# Shaping a nanobody against a Herbaspirillum monooxygenase

The target is an antibiotic biosynthesis monooxygenase from an unclassified Herbaspirillum, possibly a single domain of it.

Target sequence: MSSSSASSTSAVVFRVDKFVVPAASLDAFITRLRYVHAILVDLPGSVQRHILSQIGGDGEFNVVTFLEWADIDAMTAAVTHVQKRFAEDGFDPKKMVADLGIRADQGFYQKA

Starting nanobody: QVQLQESGGGSVQAGGSLRLSCVASGSGSFFLRTDWYRQAPGKQRELVAGILLNGSTDYGDFVKGRFTISRDNAKNTVYLQMDSLKPEDTAVYYCAASNDQWGWTDKAYWGHGTQVTVSS

Predicted structure:
């Protein structure tokens, strides 16, 4: 019995976002990321959360967020939850990124 | 490369129906959110409908229950069922897809558009 079709929606998924953050913007951005990750810690299916700062290497991204989700449904439900929370707070994430001069590279991954 | 291809446009009389399709292909064509936009000549592009991977949807105010967005993940396809069409729905309809999670960016991939023409 193949598990491929059933497991694709129930398979672990990783969201890895990478950012170029100007030095003057680091504290403000990381503070906001910590707020988001604090929301995520209590959500069903949130397995791991890391905010990573570059300490070396030639890569252009100095901040990386790493999220492990139990499945796509958990990850997607979190999107709705966080966006609702941002709306309730009157927070505009697009404006923050523009004001702080941040660029992002965003992606979803599964184990190879 | 990622490619979005719209289809299903055409001409129909007022009160009629059309079903638009947006097929995503290419490496990295898995998207968190897919939207339909429309643009009539001389008008700004406006959101018609959007759908997330889990099926959550939103609609532009002008839709008023006439359109339904849906998805088939096995075919990597998003549909827009358009019922009770009016002449003011005449526009080029575009599919747009993005992986933005928290609203950090508005980066999206865009299709080339499909024409919908509704005659009275």
């Amino acid at each position: 019995m193949s598990s491929s079709s059933a497991s694709s929606t129930s398979a672990v998924v990783f969201r890895v976002d990478k950012f170029v953050v100007p030095a003057a913007s680091l504290d403000a951005f990381i503070t906001r990321l910590r707020y988001v990750h604090a929301i995520l810690v209590d959500l069903p299916g949130s397995v791991q959360r890391h905010i990573l700062s570059q300490i070396g290497g030639d890569g252009e991204f100095n901040v990386v967020t790493f999220l492990e989700w139990a499945d796509i449904d958990a990850m997607t439900a979190a999107v709705t939850h966080v966006q609702k929370r941002f709306a309730e707070d009157g927070f505009d994430p697009k404006k923050m990124v523009a004001d702080l001069g941040i660029r992002a590279d965003q992606g979803f991954y599964q184990k190879a | 490369q990622v490619q979005l291809q719209e289809s299903g446009g055409g001409s129909v009389q007022a009160g009629g129906s059309l079903r638009l399709s947006c097929v995503a292909s290419g490496s990295g064509s898995f998207f968190l959110r897919t939207d339909w936009y429309r643009q009539a000549p001389g008008k700004q592009r406006e959101l018609v409908a959007g759908i997330l991977l889990n099926g959550s949807t939103d609609y532009g105010d002008f839709v008023k229950g006439r359109f339904t967005i849906s998805r088939d993940n096995a075919k990597n396809t998003v549909y827009l069922q358009m019922d009770s069409l009016k002449p003011e729905d005449t526009a080029v309809y575009y599919c747009a897809a993005s992986n933005d999670q928290w609203g950090w960016t508005d980066k999206a991939y865009w299709g080339h558009g499909t024409q919908v023409t509704v005659s009275s």

The site combines target helices, including the stretch from Ile72 to Phe86, with strands bearing Arg15, Phe19, Gln106 and Phe108. The 120-residue nanobody meets it with three loops, CDR1, CDR2 and CDR3. Numbering is sequential along each chain and follows no antibody scheme.

All structures and binding outcomes here are computed, and none has been measured. Each round edits the incumbent, the best binder so far, and edits carry forward only when they produce a new incumbent.

## The loops and the tip of CDR3

Round 1. Is it a gain or a loss to change phenylalanine 30 to asparagine, asparagine 54 to arginine, asparagine 99 to glycine and glycine 103 to arginine?

Result: A large predicted loss. The original residues touch target Ile72, Phe108, Thr76, Arg15 and Lys94. The variant cannot be placed reliably, so no single edit can be blamed.

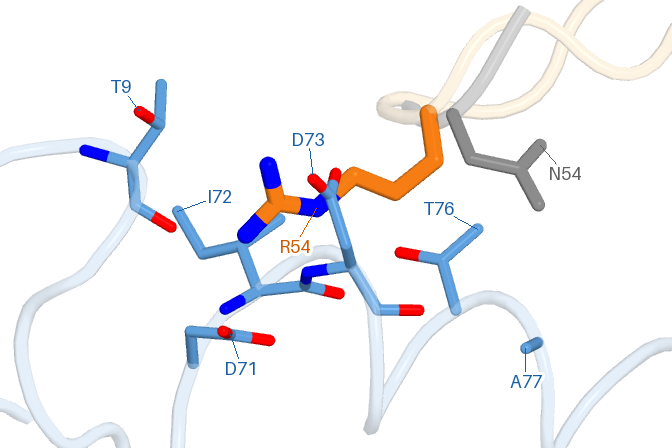
Asparagine 54 (gray) to arginine (orange), overlaid on the incumbent's pose, with target Ile72, Asp73 and Thr76 in blue. Here and below, any dashes link polar atoms that lie close in one sampled model; the text counts only contacts that most of the models share.

Round 2. Is binding lower or higher after changing tryptophan 104 to glutamate?

Result: Much lower, as modelled. The tryptophan nestles among target Phe19, Phe29, Arg32, Phe91, Pro93 and Val97, whereas the variant finds no dependable pose. This mostly hydrophobic pocket probably suits a small, charged side chain poorly.

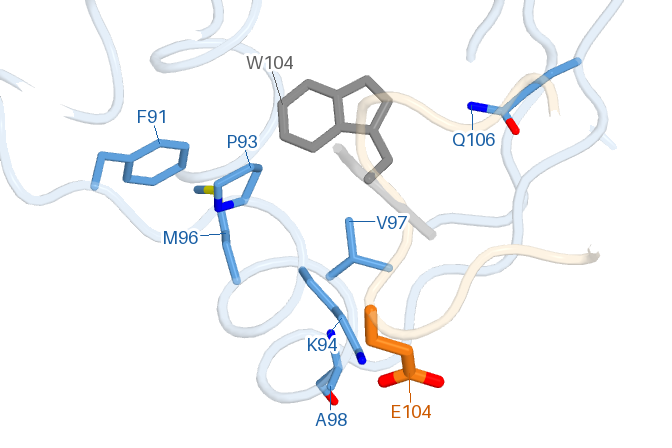
Tryptophan 104 to glutamate, overlaid on the incumbent's pose near target Phe91, Pro93 and Val97.

Round 3. Imagine changing only phenylalanine 30 to leucine and leucine 53 to proline. How does affinity compare?

Result: Lower predicted affinity. Binder position 30 keeps target Phe108 but leaves Ile72, while the proline touches target Ile72 and adds Thr76. Proline's rigid backbone may strain CDR2, though this round cannot separate the edits.

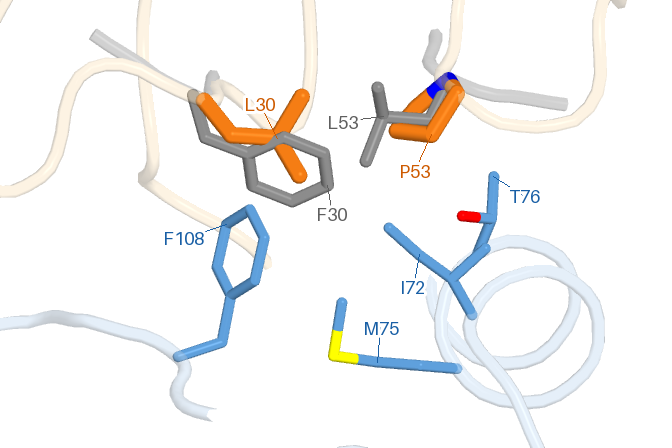
Phenylalanine 30 to leucine and leucine 53 to proline, beside target Ile72, Thr76 and Phe108.

Round 4. If we change tryptophan 104 to tyrosine, do we lose affinity?

Result: Yes, predicted affinity falls. Tyrosine retains target Phe19, Pro93 and Val97 but misses Phe29, Arg32 and Phe91. Its smaller ring apparently underfills the pocket.

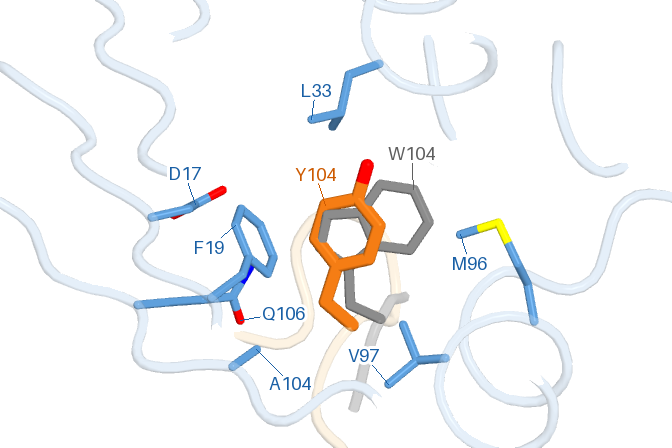
Tryptophan 104 to tyrosine, among target Phe19, Leu33 and Val97.

Round 5. Is glycine 103 to glutamine positive, negative or null for affinity?

Result: Strongly negative, by prediction. Glycine's backbone hydrogen bond to target Lys94 gives way to glancing contacts, and binder Asn99 loses its bond to target Arg15. A side chain here may reshape the loop.

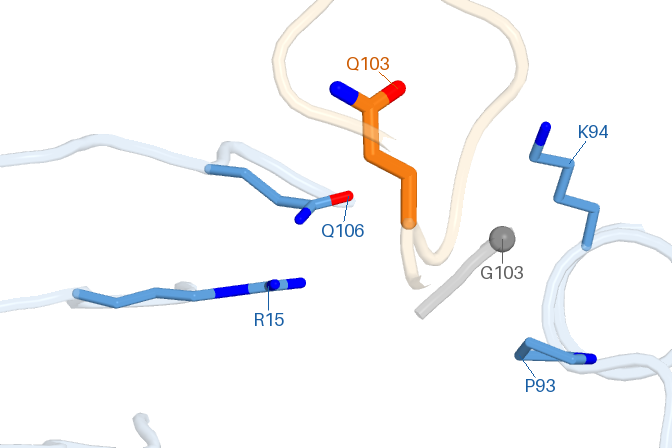
Glycine 103 to glutamine, near target Arg15, Pro93 and Lys94.

## The patch around target Thr76 and Phe108

Round 6. Do leucine 32 to isoleucine and leucine 52 to isoleucine make a gain or a loss?

Result: A predicted loss. Binder position 32 slips off target Val79, and position 52 leaves target Thr76 to graze Thr80. Isoleucine matches leucine in size but branches nearer the backbone, so shape is the likely problem.

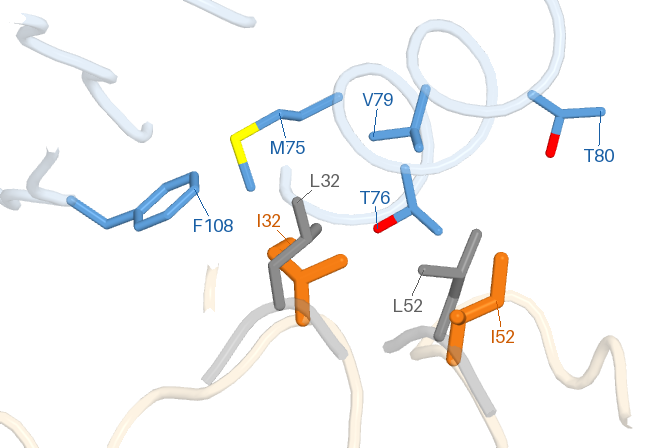
Leucines 32 and 52 to isoleucine, facing target Thr76, Val79, Thr80 and Phe108.

Round 7. Is binding lower or higher after phenylalanine 30 to leucine alone?

Result: Higher, as computed, making this the incumbent. Leucine gives up target Ile72 but keeps Phe108, which binder Leu53 now also reaches, perhaps because there is more room. This points to the proline as the liability in round 3.

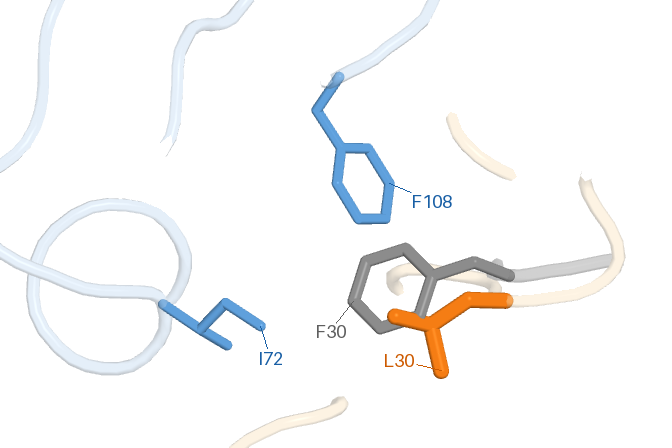
Phenylalanine 30 to leucine, with target Ile72 and Phe108.

## Along target Val79 and Arg15

Round 8. Picture the incumbent with glutamine 101 to aspartate and tryptophan 102 to serine. How does affinity compare?

Result: Far lower predicted affinity. The tryptophan lies against target Val36, Leu40, Ala78, Val79 and Val82, while serine offers only a hydrogen bond to Arg15. Aspartate preserves the backbone bond to target Gln83. Lost hydrophobic burial is a plausible cause, although neither edit is isolated.

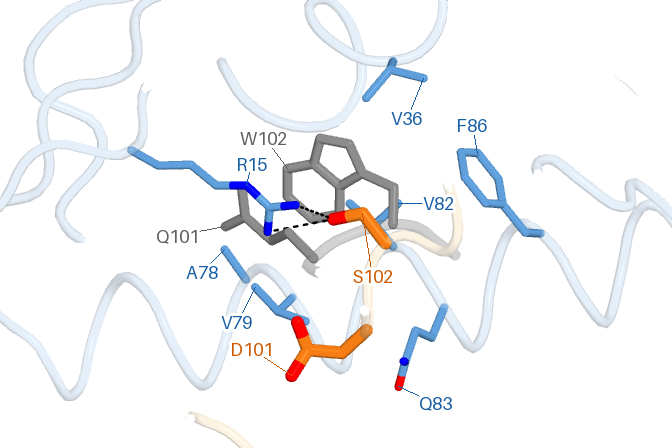
Glutamine 101 to aspartate and tryptophan 102 to serine, near target Arg15, Val36, Val79 and Gln83.

Round 9. Do we lose affinity with leucine 30 to isoleucine, leucine 52 to tryptophan, asparagine 99 to arginine and glycine 103 to asparagine?

Result: Yes, modelled affinity falls sharply. The tryptophan spreads from target Thr76 onto Val79 and Thr80, but CDR3 loses its backbone bonds to target Arg15, Gln83 and Lys94. The added packing seemingly cannot compensate.

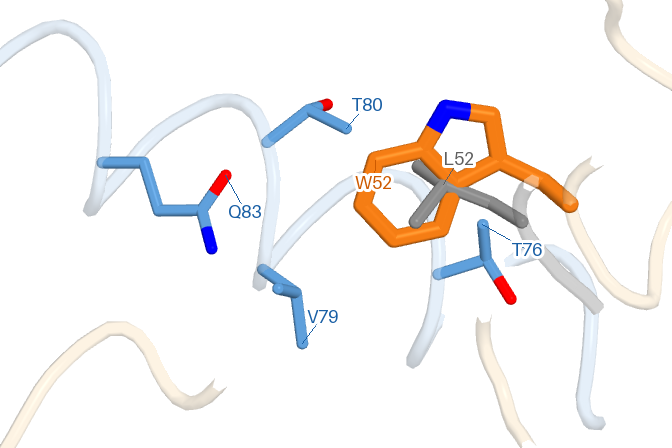
Leucine 52 to tryptophan, against target Thr76, Val79 and Thr80.

Round 10. Do leucine 53 to phenylalanine and glycine 103 to tyrosine rate as positive, negative or null?

Result: Strongly negative for predicted affinity. Phenylalanine keeps target Ile72 but drops Phe108, and tyrosine trades the bond to target Lys94 for contact with Arg15. Binder Leu52 and Asn54 also leave target Thr76, suggesting that the added bulk displaces the loops.

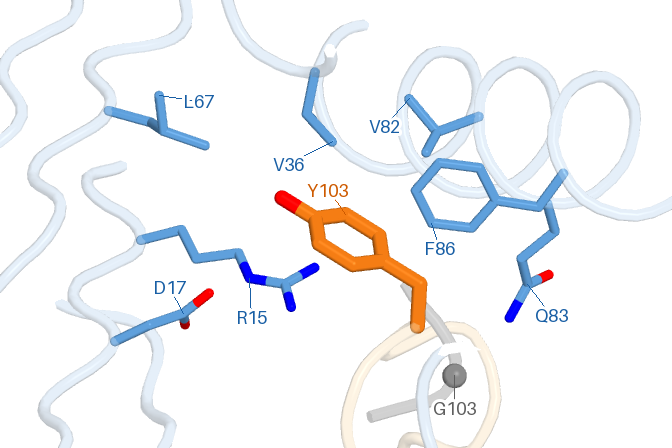
Glycine 103 to tyrosine, near target Arg15, Asp17 and Phe86.

## The rim of the interface

Round 11. Are arginine 33 to lysine and threonine 105 to serine together a gain or a loss?

Result: A predicted gain, and both carry forward. Binder position 33 has no stable target contact either way, and serine merely brushes target Ala104 and Gln106, giving up threonine's hydrogen bond to the latter. The bond from binder Gly103 to target Lys94 goes too. However, binder Trp102 gains hydrogen bonds to the backbone of target Ala78 and Val79, so CDR3 may be settling more favorably.

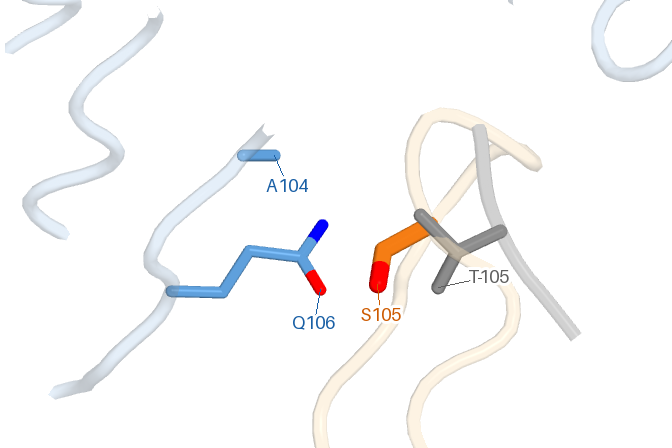
Threonine 105 to serine, beside target Ala104 and Gln106.

Round 12. Is binding lower or higher after serine 29 to alanine, phenylalanine 31 to methionine, threonine 34 to methionine and threonine 57 to alanine?

Result: Higher, by prediction, and all four join the incumbent. Binder position 31 skims target Phe108 before and after, and the others make no lasting contact. The contacts do not explain this gain.

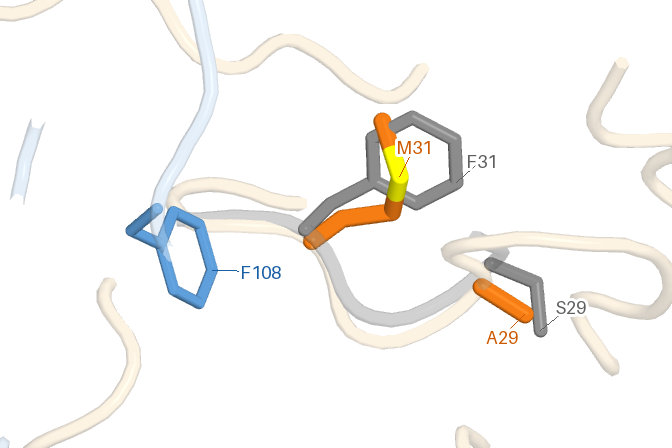
Serine 29 to alanine and phenylalanine 31 to methionine, with target Phe108.

## The pocket around target Phe19

Round 13. Suppose we change glutamine 101 to glutamate and tryptophan 104 to phenylalanine. How does affinity compare?

Result: Far lower computed affinity. Glutamate forms a salt bridge with target Arg15 but approaches the like-charged Asp17. Phenylalanine holds target Phe29, Arg32 and Val97 while losing Phe19, Leu33, Phe86, Phe91 and Pro93. Both repulsion and an emptier pocket could contribute.

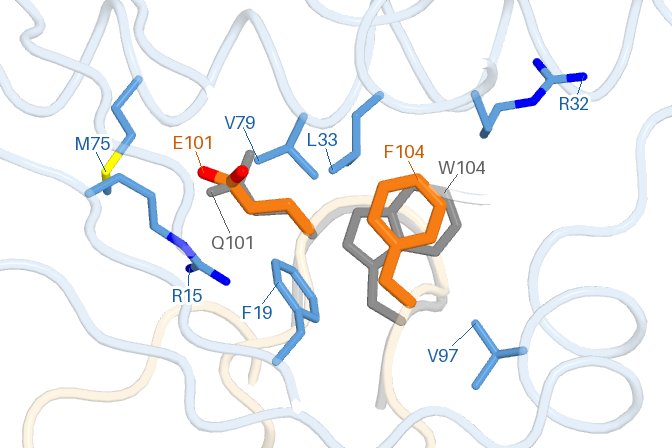
Glutamine 101 to glutamate and tryptophan 104 to phenylalanine, near target Arg15, Phe19 and Arg32.

Round 14. Do we lose affinity with leucine 32 to phenylalanine, asparagine 54 to valine, serine 56 to alanine and tryptophan 104 to leucine?

Result: Yes, predicted affinity drops steeply. Phenylalanine adds target Met75 and Thr76, valine adds target Ile72, and alanine stays out of contact. The new leucine retains only target Phe19, Arg32 and Leu33, again consistent with an underfilled pocket.

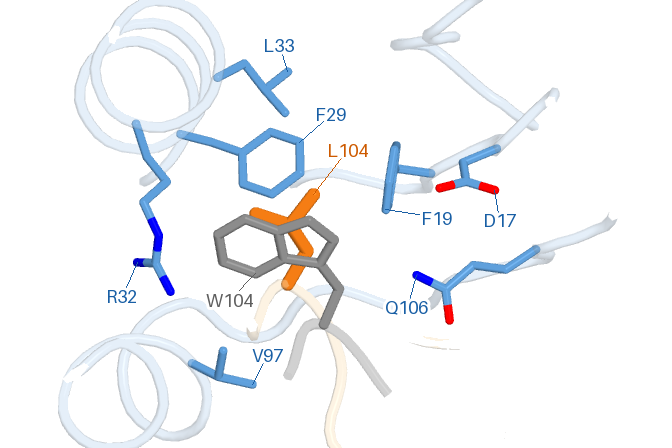
Tryptophan 104 to leucine, among target Phe19, Phe29, Arg32 and Leu33.

## The target's strands

Round 15. Are leucine 30 to valine and asparagine 99 to alanine positive, negative or null together?

Result: Strongly negative for modelled affinity. Valine still touches target Phe108, and alanine keeps the backbone bond to target Arg15, so the contacts leave this loss unexplained.

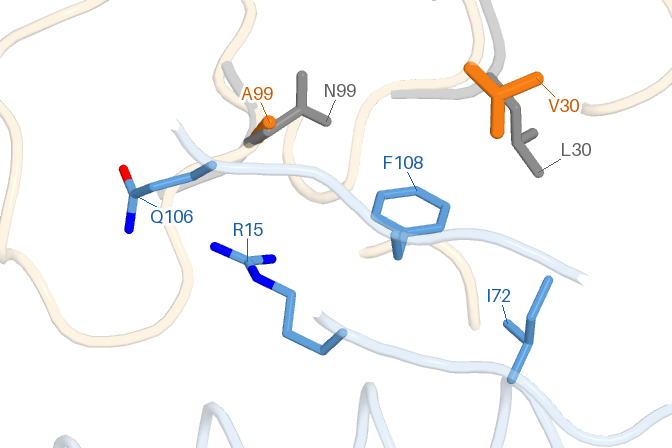
Leucine 30 to valine and asparagine 99 to alanine, near target Arg15 and Phe108.

Round 16. Is it a gain or a loss to change leucine 52 to glutamate and aspartate 100 to tyrosine?

Result: A large predicted loss. Leucine's packing against target Thr76 and Val79 disappears, as does aspartate's hydrogen bond to target Gln106. Neither replacement finds a stable partner, perhaps because charge suits the first spot poorly and bulk the second.

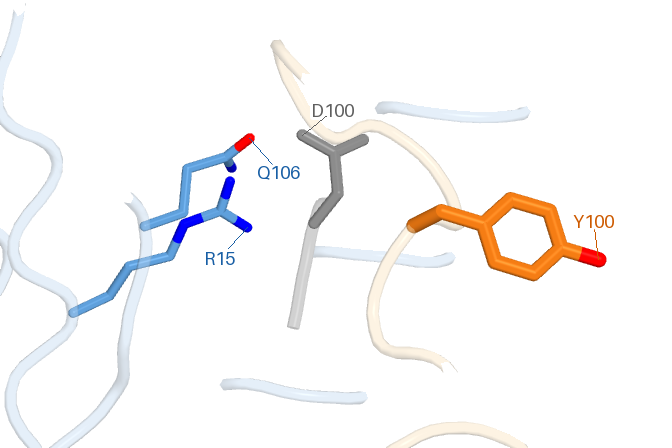
Aspartate 100 to tyrosine, with target Arg15 and Gln106.

Round 17. Is binding lower or higher after asparagine 99 to tyrosine and serine 105 to arginine?

Result: Lower, as modelled. Tyrosine preserves the backbone bond to target Arg15, and arginine rests against target Ala104 and Gln106, which serine only grazes. These contacts offer no clear reason for the drop.

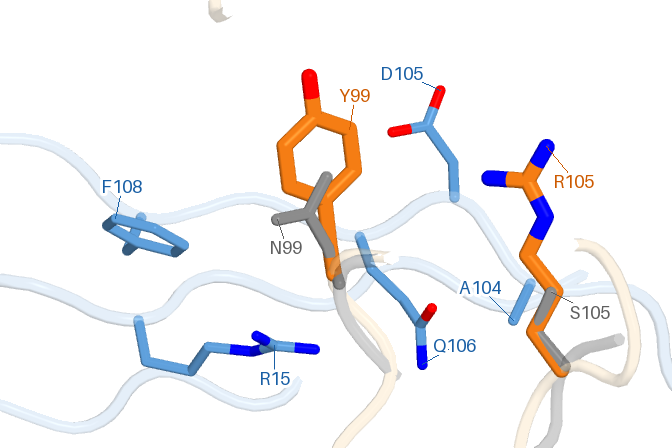
Asparagine 99 to tyrosine and serine 105 to arginine, near target Arg15, Ala104 and Gln106.

## The whole interface

The best design is the incumbent from round 12, which also carries the edits from rounds 7 and 11. It is predicted to bind far better than the start, with a confidently modelled interface.

Final sequence: QVQLQESGGGSVQAGGSLRLSCVASGSGALMLKMDWYRQAPGKQRELVAGILLNGSADYGDFVKGRFTISRDNAKNTVYLQMDSLKPEDTAVYYCAASNDQWGWSDKAYWGHGTQVTVSS

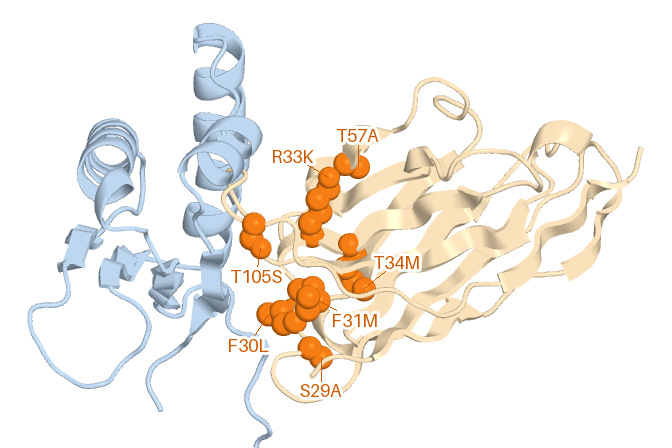
The final complex, with the target pale blue, the binder pale orange and the changed side chains as orange spheres.

The predictions favor a CDR3 anchored by two tryptophans. Binder Trp104 fills the pocket around target Phe19, Phe29 and Val97, and every variant replacing it fares worse, even with another aromatic. Binder Trp102 covers target Val36, Leu40 and Val82 and bonds to the helix backbone, though it is never edited alone. Between them the predictions favor Gly103, probably for its size or flexibility, since its bond to target Lys94 proves dispensable.

Around that core, they favor polar binder residues Asn99, Asp100 and Gln101, facing target Arg15, Gln106 and Gln83 respectively, and a small serine at 105. Binder leucines at 30, 32, 52 and 53, along with Asn54, cover target Ile72, Thr76, Val79 and Phe108. Apart from Leu30, these preferences rest on combined edits.

The predictions discourage shrinking either tryptophan, adding a side chain at 103 or swapping those leucines for isoleucine or valine. A new contact, even a salt bridge, is no assurance of better predicted binding when existing ones are lost.